The target is a helix-turn-helix transcriptional regulator from Paenibacillus sp. 481, or possibly one domain of it. The binder is a nanobody, numbered sequentially along its chain rather than by an antibody scheme.

Target sequence: MIEPRNWLIRCRGSRTQIEVAQLSLIQRSSYSNIERGRRDPSVSVAKRIGQALGFQWQRFFEGSDAIDCDRVEAVLTRDKHSRLTNTTISL

Starting nanobody: QVQLQESGGGLVQPGGSLRLSCAASGSTFSILATGWYRQPPGKQREWVATILRDGDTGYADSVKGRFAISRDNAKNTVYLQMNDLKPEDTAVYYCNALRRTGKSWGQGTQVTVSS

Co-folded model of the target and the binder:
Amino acid sequence: MIEPRNWLIRCRGSRTQIEVAQLSLIQRSSYSNIERGRRDPSVSVAKRIGQALGFQWQRFFEGSDAIDCDRVEAVLTRDKHSRLTNTTISL
Amino acid sequence: QVQLQESGGGLVQPGGSLRLSCAASGSTFSILATGWYRQPPGKQREWVATILRDGDTGYADSVKGRFAISRDNAKNTVYLQMNDLKPEDTAVYYCNALRRTGKSWGQGTQVTVSS
């Protein structure tokens, strides 16, 4: 059974799918399929989405225990060993 | 508010090149991402390329390796270098600026690739 990623819908908040896709450097249809649970993102895409919406990219791969979004800036300034995350985008 | 002005469109032969410009004015500090979209004749608008405030870029599969997006911060201008143009690249090209509280679109510039 394919279920939407409801935690991701909550992280998106008032932004549109088009806006998140733009910030994530992917097509809107690709973002929509990821949000609807129809496909998993690549690691690079997961990192861009996480940076855009303020959560750690590993969340895509941790199952159904969703938590609320955290701001990426606070996480990045605390843990430099998460080097797979690119430069912080100020929002 | 942010205003965008596209320029650089025109008629070009297949295999040719064009550079589009998107000049931004107003509250340009608030821009988080600038992108190019295109609307081919009779089709829906589609994403082409985006550059983020931090300089990361992304491209639609159909243009990878042929198009390059760049930014000149001193001129508040984003460019789309289009090389090896094909008839299927014919479209009205729009630039778009995403801000925290909204987005701005340019008026569009026509690109026609024809023998």

The site centres on a target helix bearing E19, Q22 and L23, and the following loop of L25, I26 and Q27. Initially, the nanobody's CDR loops meet the helix, L25 and the terminal L91, while its framework W47 lies against the target loop. All structures and changes in binding described here come from computation, not measurement. Each candidate mutates the template, the best nanobody so far, and is compared with it.

## Candidate 1: position 52

Mutating L to E at position 52 gives a poorer predicted binder. In the template, this CDR2 leucine packs against the target's L23 and L25, whereas the mutant cannot be placed with confidence. Pressing a charge against two leucines probably costs hydration with little in return.

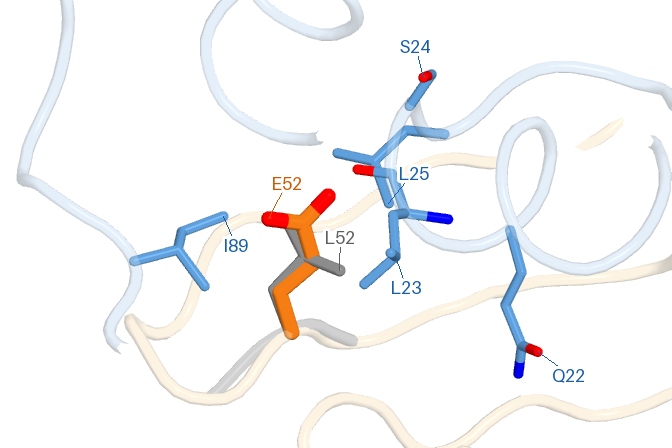
L to E at position 52, overlaid on the template's pose near target L23 and L25, with the old side chain gray, the new one orange and target residues blue. Only one of the repeated predictions is pictured each time, with dashes for its possible hydrogen bonds; the text counts only contacts that most of the models share.

## Candidate 2: positions 50 and 98

With T to Q at position 50 and L to N at position 98, the candidate is inferior by the score. The nanobody's T50, in CDR2, rests on target Q22 and L25, and its L98, in CDR3, covers E19, Q22 and L23. No reliable pose emerges after the change. A longer side chain at 50 or lost hydrophobic surface at 98 could each be responsible.

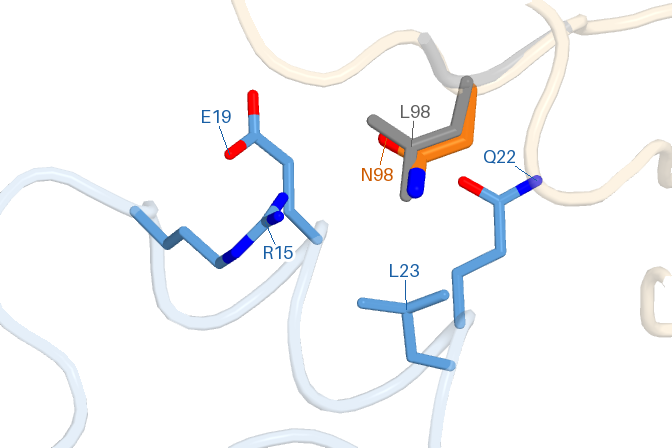
L to N at position 98, overlaid on the template's pose beside target E19, Q22 and L23.

## Candidate 3: positions 35 and 96

Combining G to H at position 35 with N to H at position 96 yields a poorer predicted binder. The template's G35, in CDR1, grazes target Q22, to which its N96, in CDR3, makes a hydrogen bond. The mutant's placement is uncertain. Two rings may crowd that glutamine, though their effects cannot be separated.

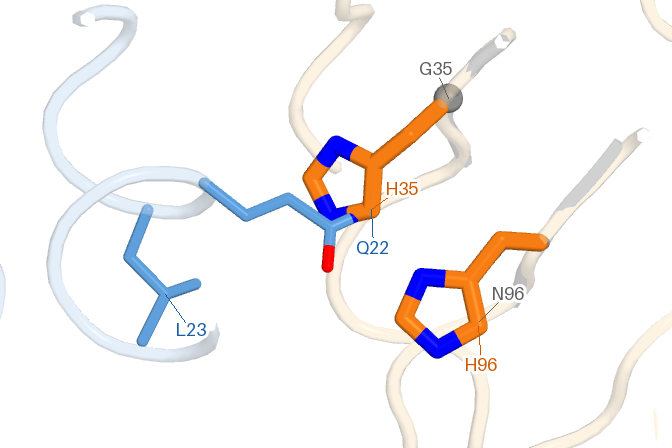
G to H at position 35 and N to H at position 96, overlaid on the template's pose near target Q22 and L23.

## Candidate 4: positions 33 and 52

This candidate carries A to M at position 33 and L to I at position 52, and is inferior by the score. The small CDR1 alanine packs on target Q22, and the leucine on L23 and L25, but the mutant has no dependable pose. Methionine may be too long, or isoleucine, which branches nearer the backbone than leucine, may fit less well.

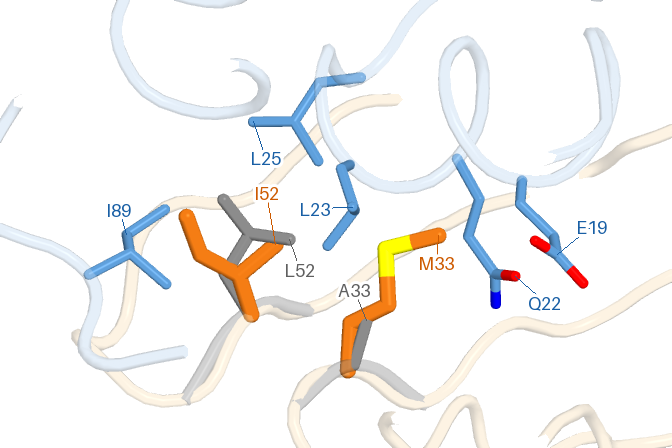
A to M at position 33 and L to I at position 52, overlaid on the template's pose near target Q22, L23 and L25.

## Candidate 5: positions 34 and 53

Together, T to N at position 34 and R to K at position 53 make a far better predicted binder. Nanobody residue 34, in CDR1, only brushes target Q22 before and after, and residue 53, in CDR2, has no consistent target contact in either form. These contacts do not explain the gain, and neither mutation can be credited alone. Both enter the template.

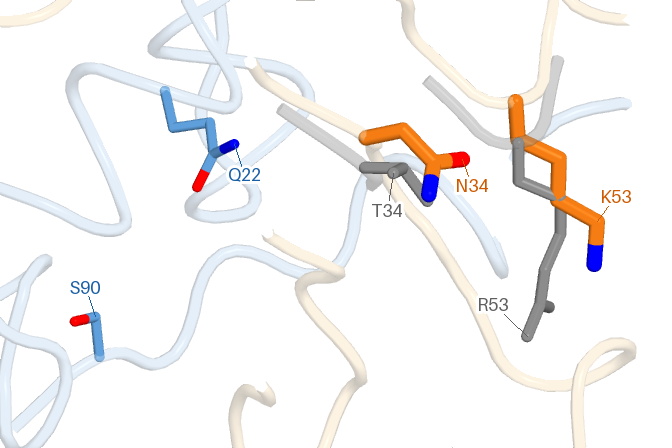
T to N at position 34 and R to K at position 53, with target Q22 and S90.

## Candidate 6: position 98

Changing L to F at position 98 leaves the candidate far inferior by the score. The leucine fits against target E19, Q22 and L23, while the phenylalanine version finds no convincing placement. Both are hydrophobic, so the broad, rigid ring is probably the wrong shape for this stretch of helix.

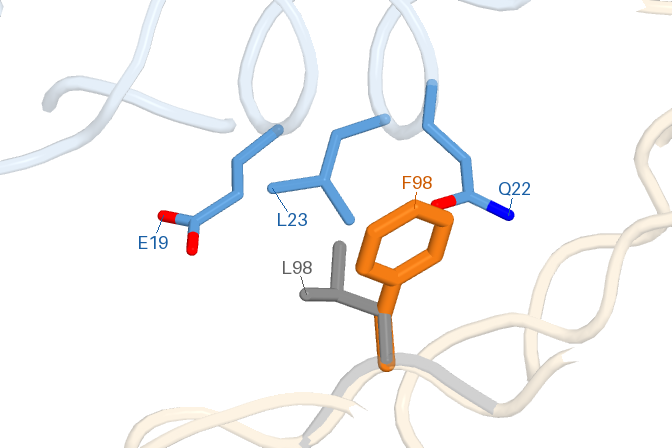
L to F at position 98, overlaid on the template's pose beside target E19, Q22 and L23.

## Candidate 7: positions 35 and 50

A much poorer predicted binder results from G to N at position 35 with T to V at position 50. Both template residues adjoin target Q22, the threonine also packing on L25, and the mutant's pose is unresolved. Valine keeps threonine's shape without its hydroxyl, while asparagine adds bulk where there was no side chain. Either might matter.

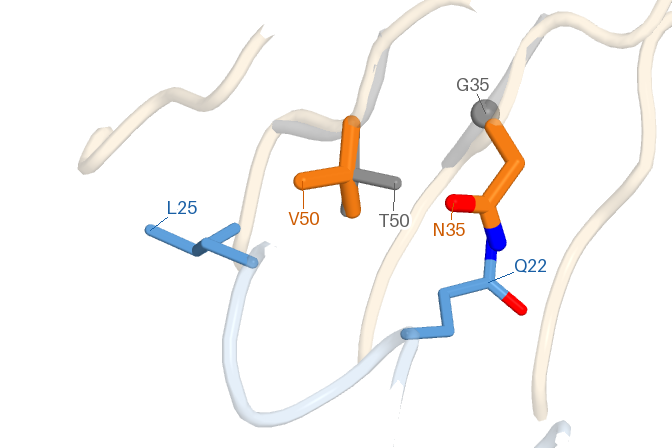
G to N at position 35 and T to V at position 50, overlaid on the template's pose near target Q22 and L25.

## Candidate 8: position 35

On its own, G to N at position 35 is far inferior by the score. The glycine's light touch on target Q22 gives way to an uncertain complex, suggesting that there is little room for a side chain here. This mutation could account for the previous result, leaving valine's effect at 50 unknown.

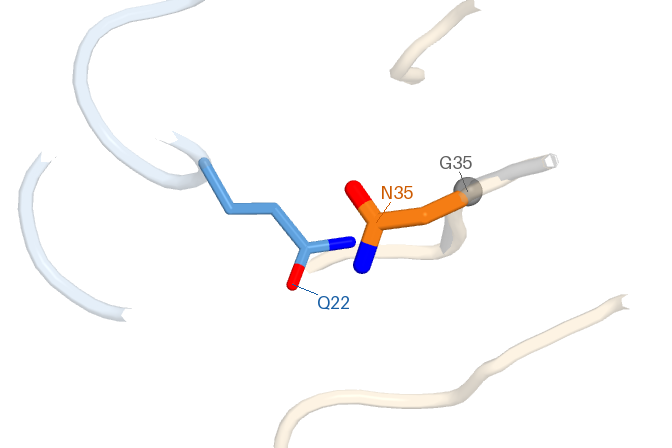
G to N at position 35, overlaid on the template's pose next to target Q22.

## Candidate 9: positions 35 and 96

Pairing G to N at position 35 with N to H at position 96 produces a far poorer predicted binder. The asparagine that hydrogen-bonds to target Q22 is replaced, and no trustworthy pose remains. Histidine does not rescue the mutation at 35, but its own cost is hidden.

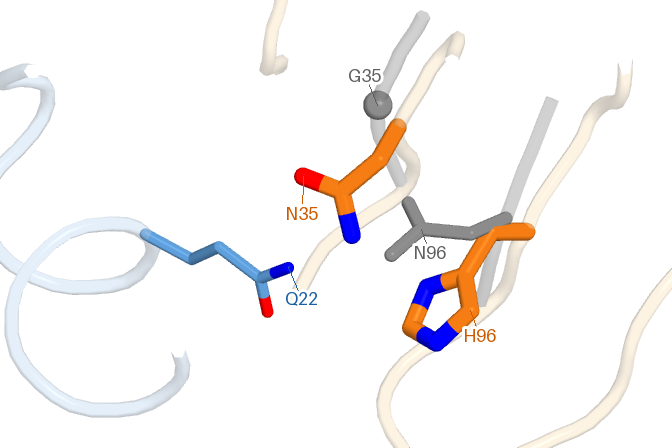
G to N at position 35 and N to H at position 96, with target Q22.

## Candidate 10: positions 52 and 96

The candidate with L to E at position 52 and N to K at position 96 is greatly inferior by the score. Charges replace both the leucine on target L23 and L25 and the hydrogen-bond partner of Q22, and the binding arrangement becomes unclear. Glutamate was already unfavorable alone in the earlier template, so lysine's share is unknown.

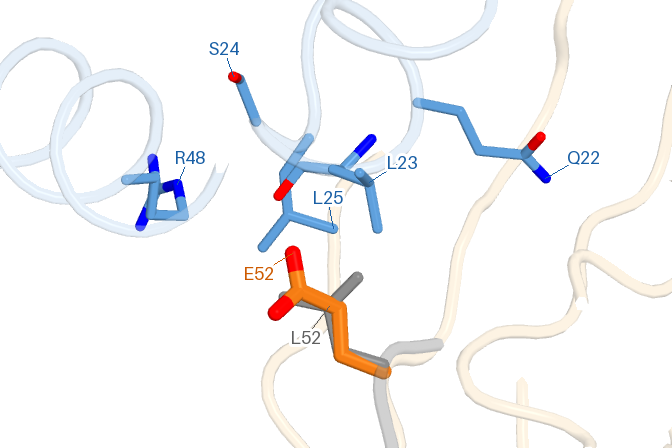
L to E at position 52, overlaid on the template's pose near target Q22, L23 and L25.

## Candidate 11: position 32

Substituting L to F at position 32 makes a much poorer predicted binder. This CDR1 leucine packed on target L91 in the starting design, but in the current template it just skims L23. With phenylalanine, the nanobody is not confidently positioned. So light a contact explains little, although the ring might disturb the CDR1 loop.

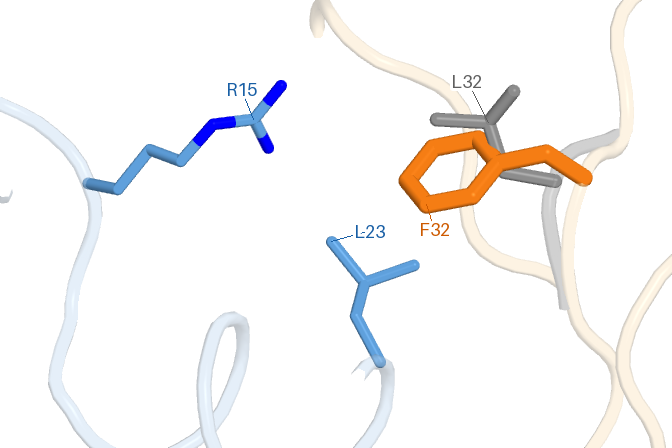
L to F at position 32, overlaid on the template's pose near target R15 and L23.

## Candidate 12: position 32

With L to M at position 32, the candidate is inferior by the score. Flexible methionine packs on target L23, which leucine hardly reaches, so the added contact does not explain the result. Both replacements suggest that leucine's shape suits this position, and more contact need not mean better predicted binding.

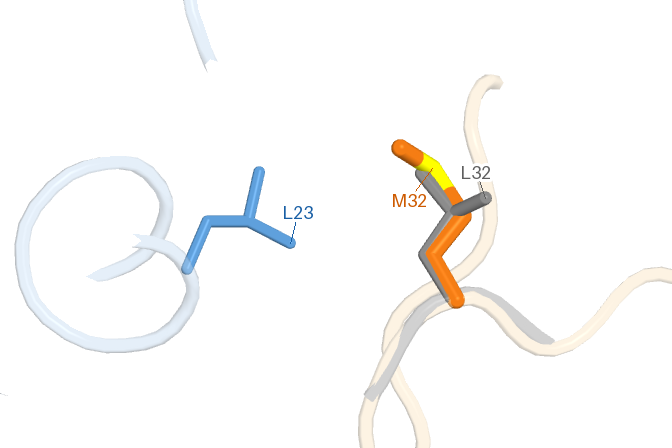
M in place of L at position 32, beside target L23, with the template overlaid on the new pose.

## Candidate 13: position 96

The single mutation N to Y at position 96 gives a far poorer predicted binder. Asparagine's short amide hydrogen-bonds to target Q22, whereas the tyrosine mutant lacks a credible pose. Tyrosine can also form hydrogen bonds, but its hydroxyl lies much farther out. Like histidine and lysine, it may be too large to take asparagine's place.

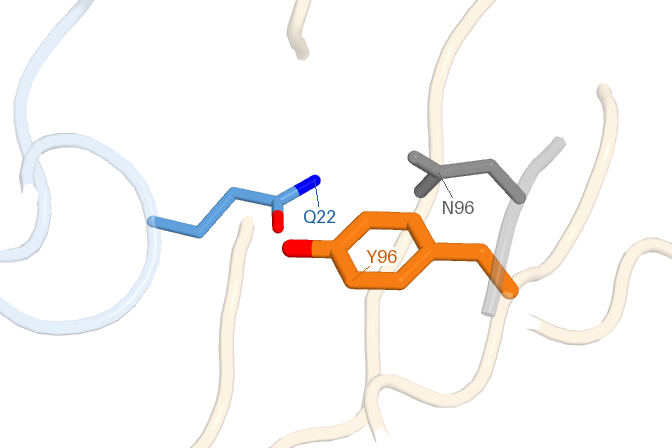
N to Y at position 96, with target Q22.

## Candidate 14: position 98

Switching L to Q at position 98 is far inferior by the score. Leucine's packing on target E19, Q22 and L23 is replaced by an ill-defined interface. Taken with the phenylalanine and asparagine candidates, this suggests that the position needs both a nonpolar surface and a leucine-like shape.

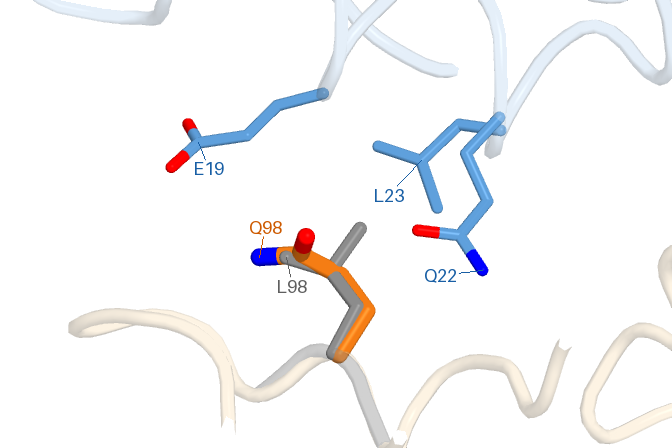
L to Q at position 98, overlaid on the template's pose beside target E19, Q22 and L23.

## Candidate 15: position 56

Mutating D to P at position 56 gives a better predicted binder. This CDR2 residue makes only glancing contact with target L25 in both forms, so new packing is not the explanation. Proline may stiffen the loop, or removing a charge near a leucine may help. The template now includes P56.

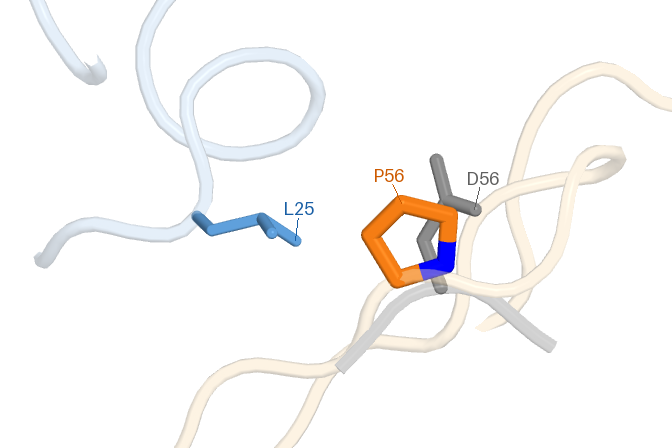
D to P at position 56, near target L25.

## Candidate 16: position 103

With K to L at position 103, the candidate is superior by the score. The CDR3 lysine packs on target E19, and leucine keeps that contact while adding I18. Although lysine's charge complements glutamate, covering the neighboring isoleucine with a hydrophobic side chain seems to be worth more. The mutation is kept.

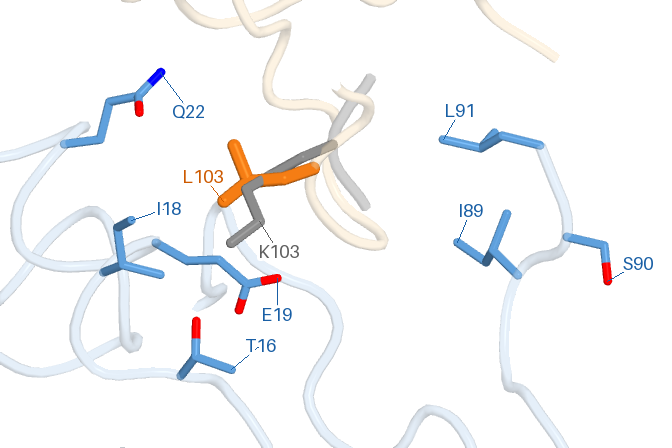
K to L at position 103, with target I18, E19 and Q22.

## What the target wants

The best design carries N34, K53, P56 and L103. It is a far better predicted binder than the starting nanobody, and its interface is modelled with confidence.

Final nanobody: QVQLQESGGGLVQPGGSLRLSCAASGSTFSILANGWYRQPPGKQREWVATILKDGPTGYADSVKGRFAISRDNAKNTVYLQMNDLKPEDTAVYYCNALRRTGLSWGQGTQVTVSS

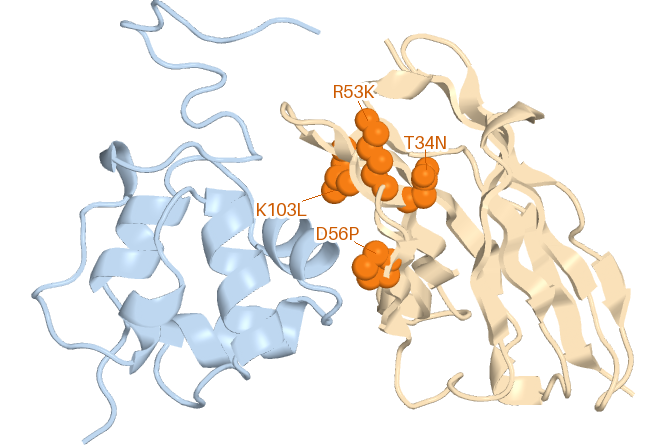
The final complex, with the target pale blue, the nanobody pale orange and side chains that differ from the start as orange spheres.

The predictions favor a close polar fit around target Q22, flanked by hydrophobic packing. The nanobody's N96 and framework Y37 hydrogen-bond to that glutamine, with T50 packed against it and tiny G35 nearby. On one side, nanobody L52 covers target L23 and L25, and W47 covers L25, I26 and Q27. On the other, nanobody L98 meets target E19, L23 and L76, while L103, Y37 and W105 gather on I18.

CDR3 also reaches a second target loop. Its R100 forms a salt bridge with E73 and hydrogen bonds with A74, V75 and T77, and its T101 hydrogen-bonds to K80. These two nanobody residues, like the framework aromatics, are never mutated, so their importance is inferred from the model alone.

Overall, the predictions favor leucine at nanobody positions 32, 52, 98 and 103, glycine at 35, asparagine at 96, proline at 56, and N34 with K53 as a pair. They disfavor extra bulk around target Q22, a negative charge at 52, a polar side chain at 98, and aromatic rings at 32, 96 or 98.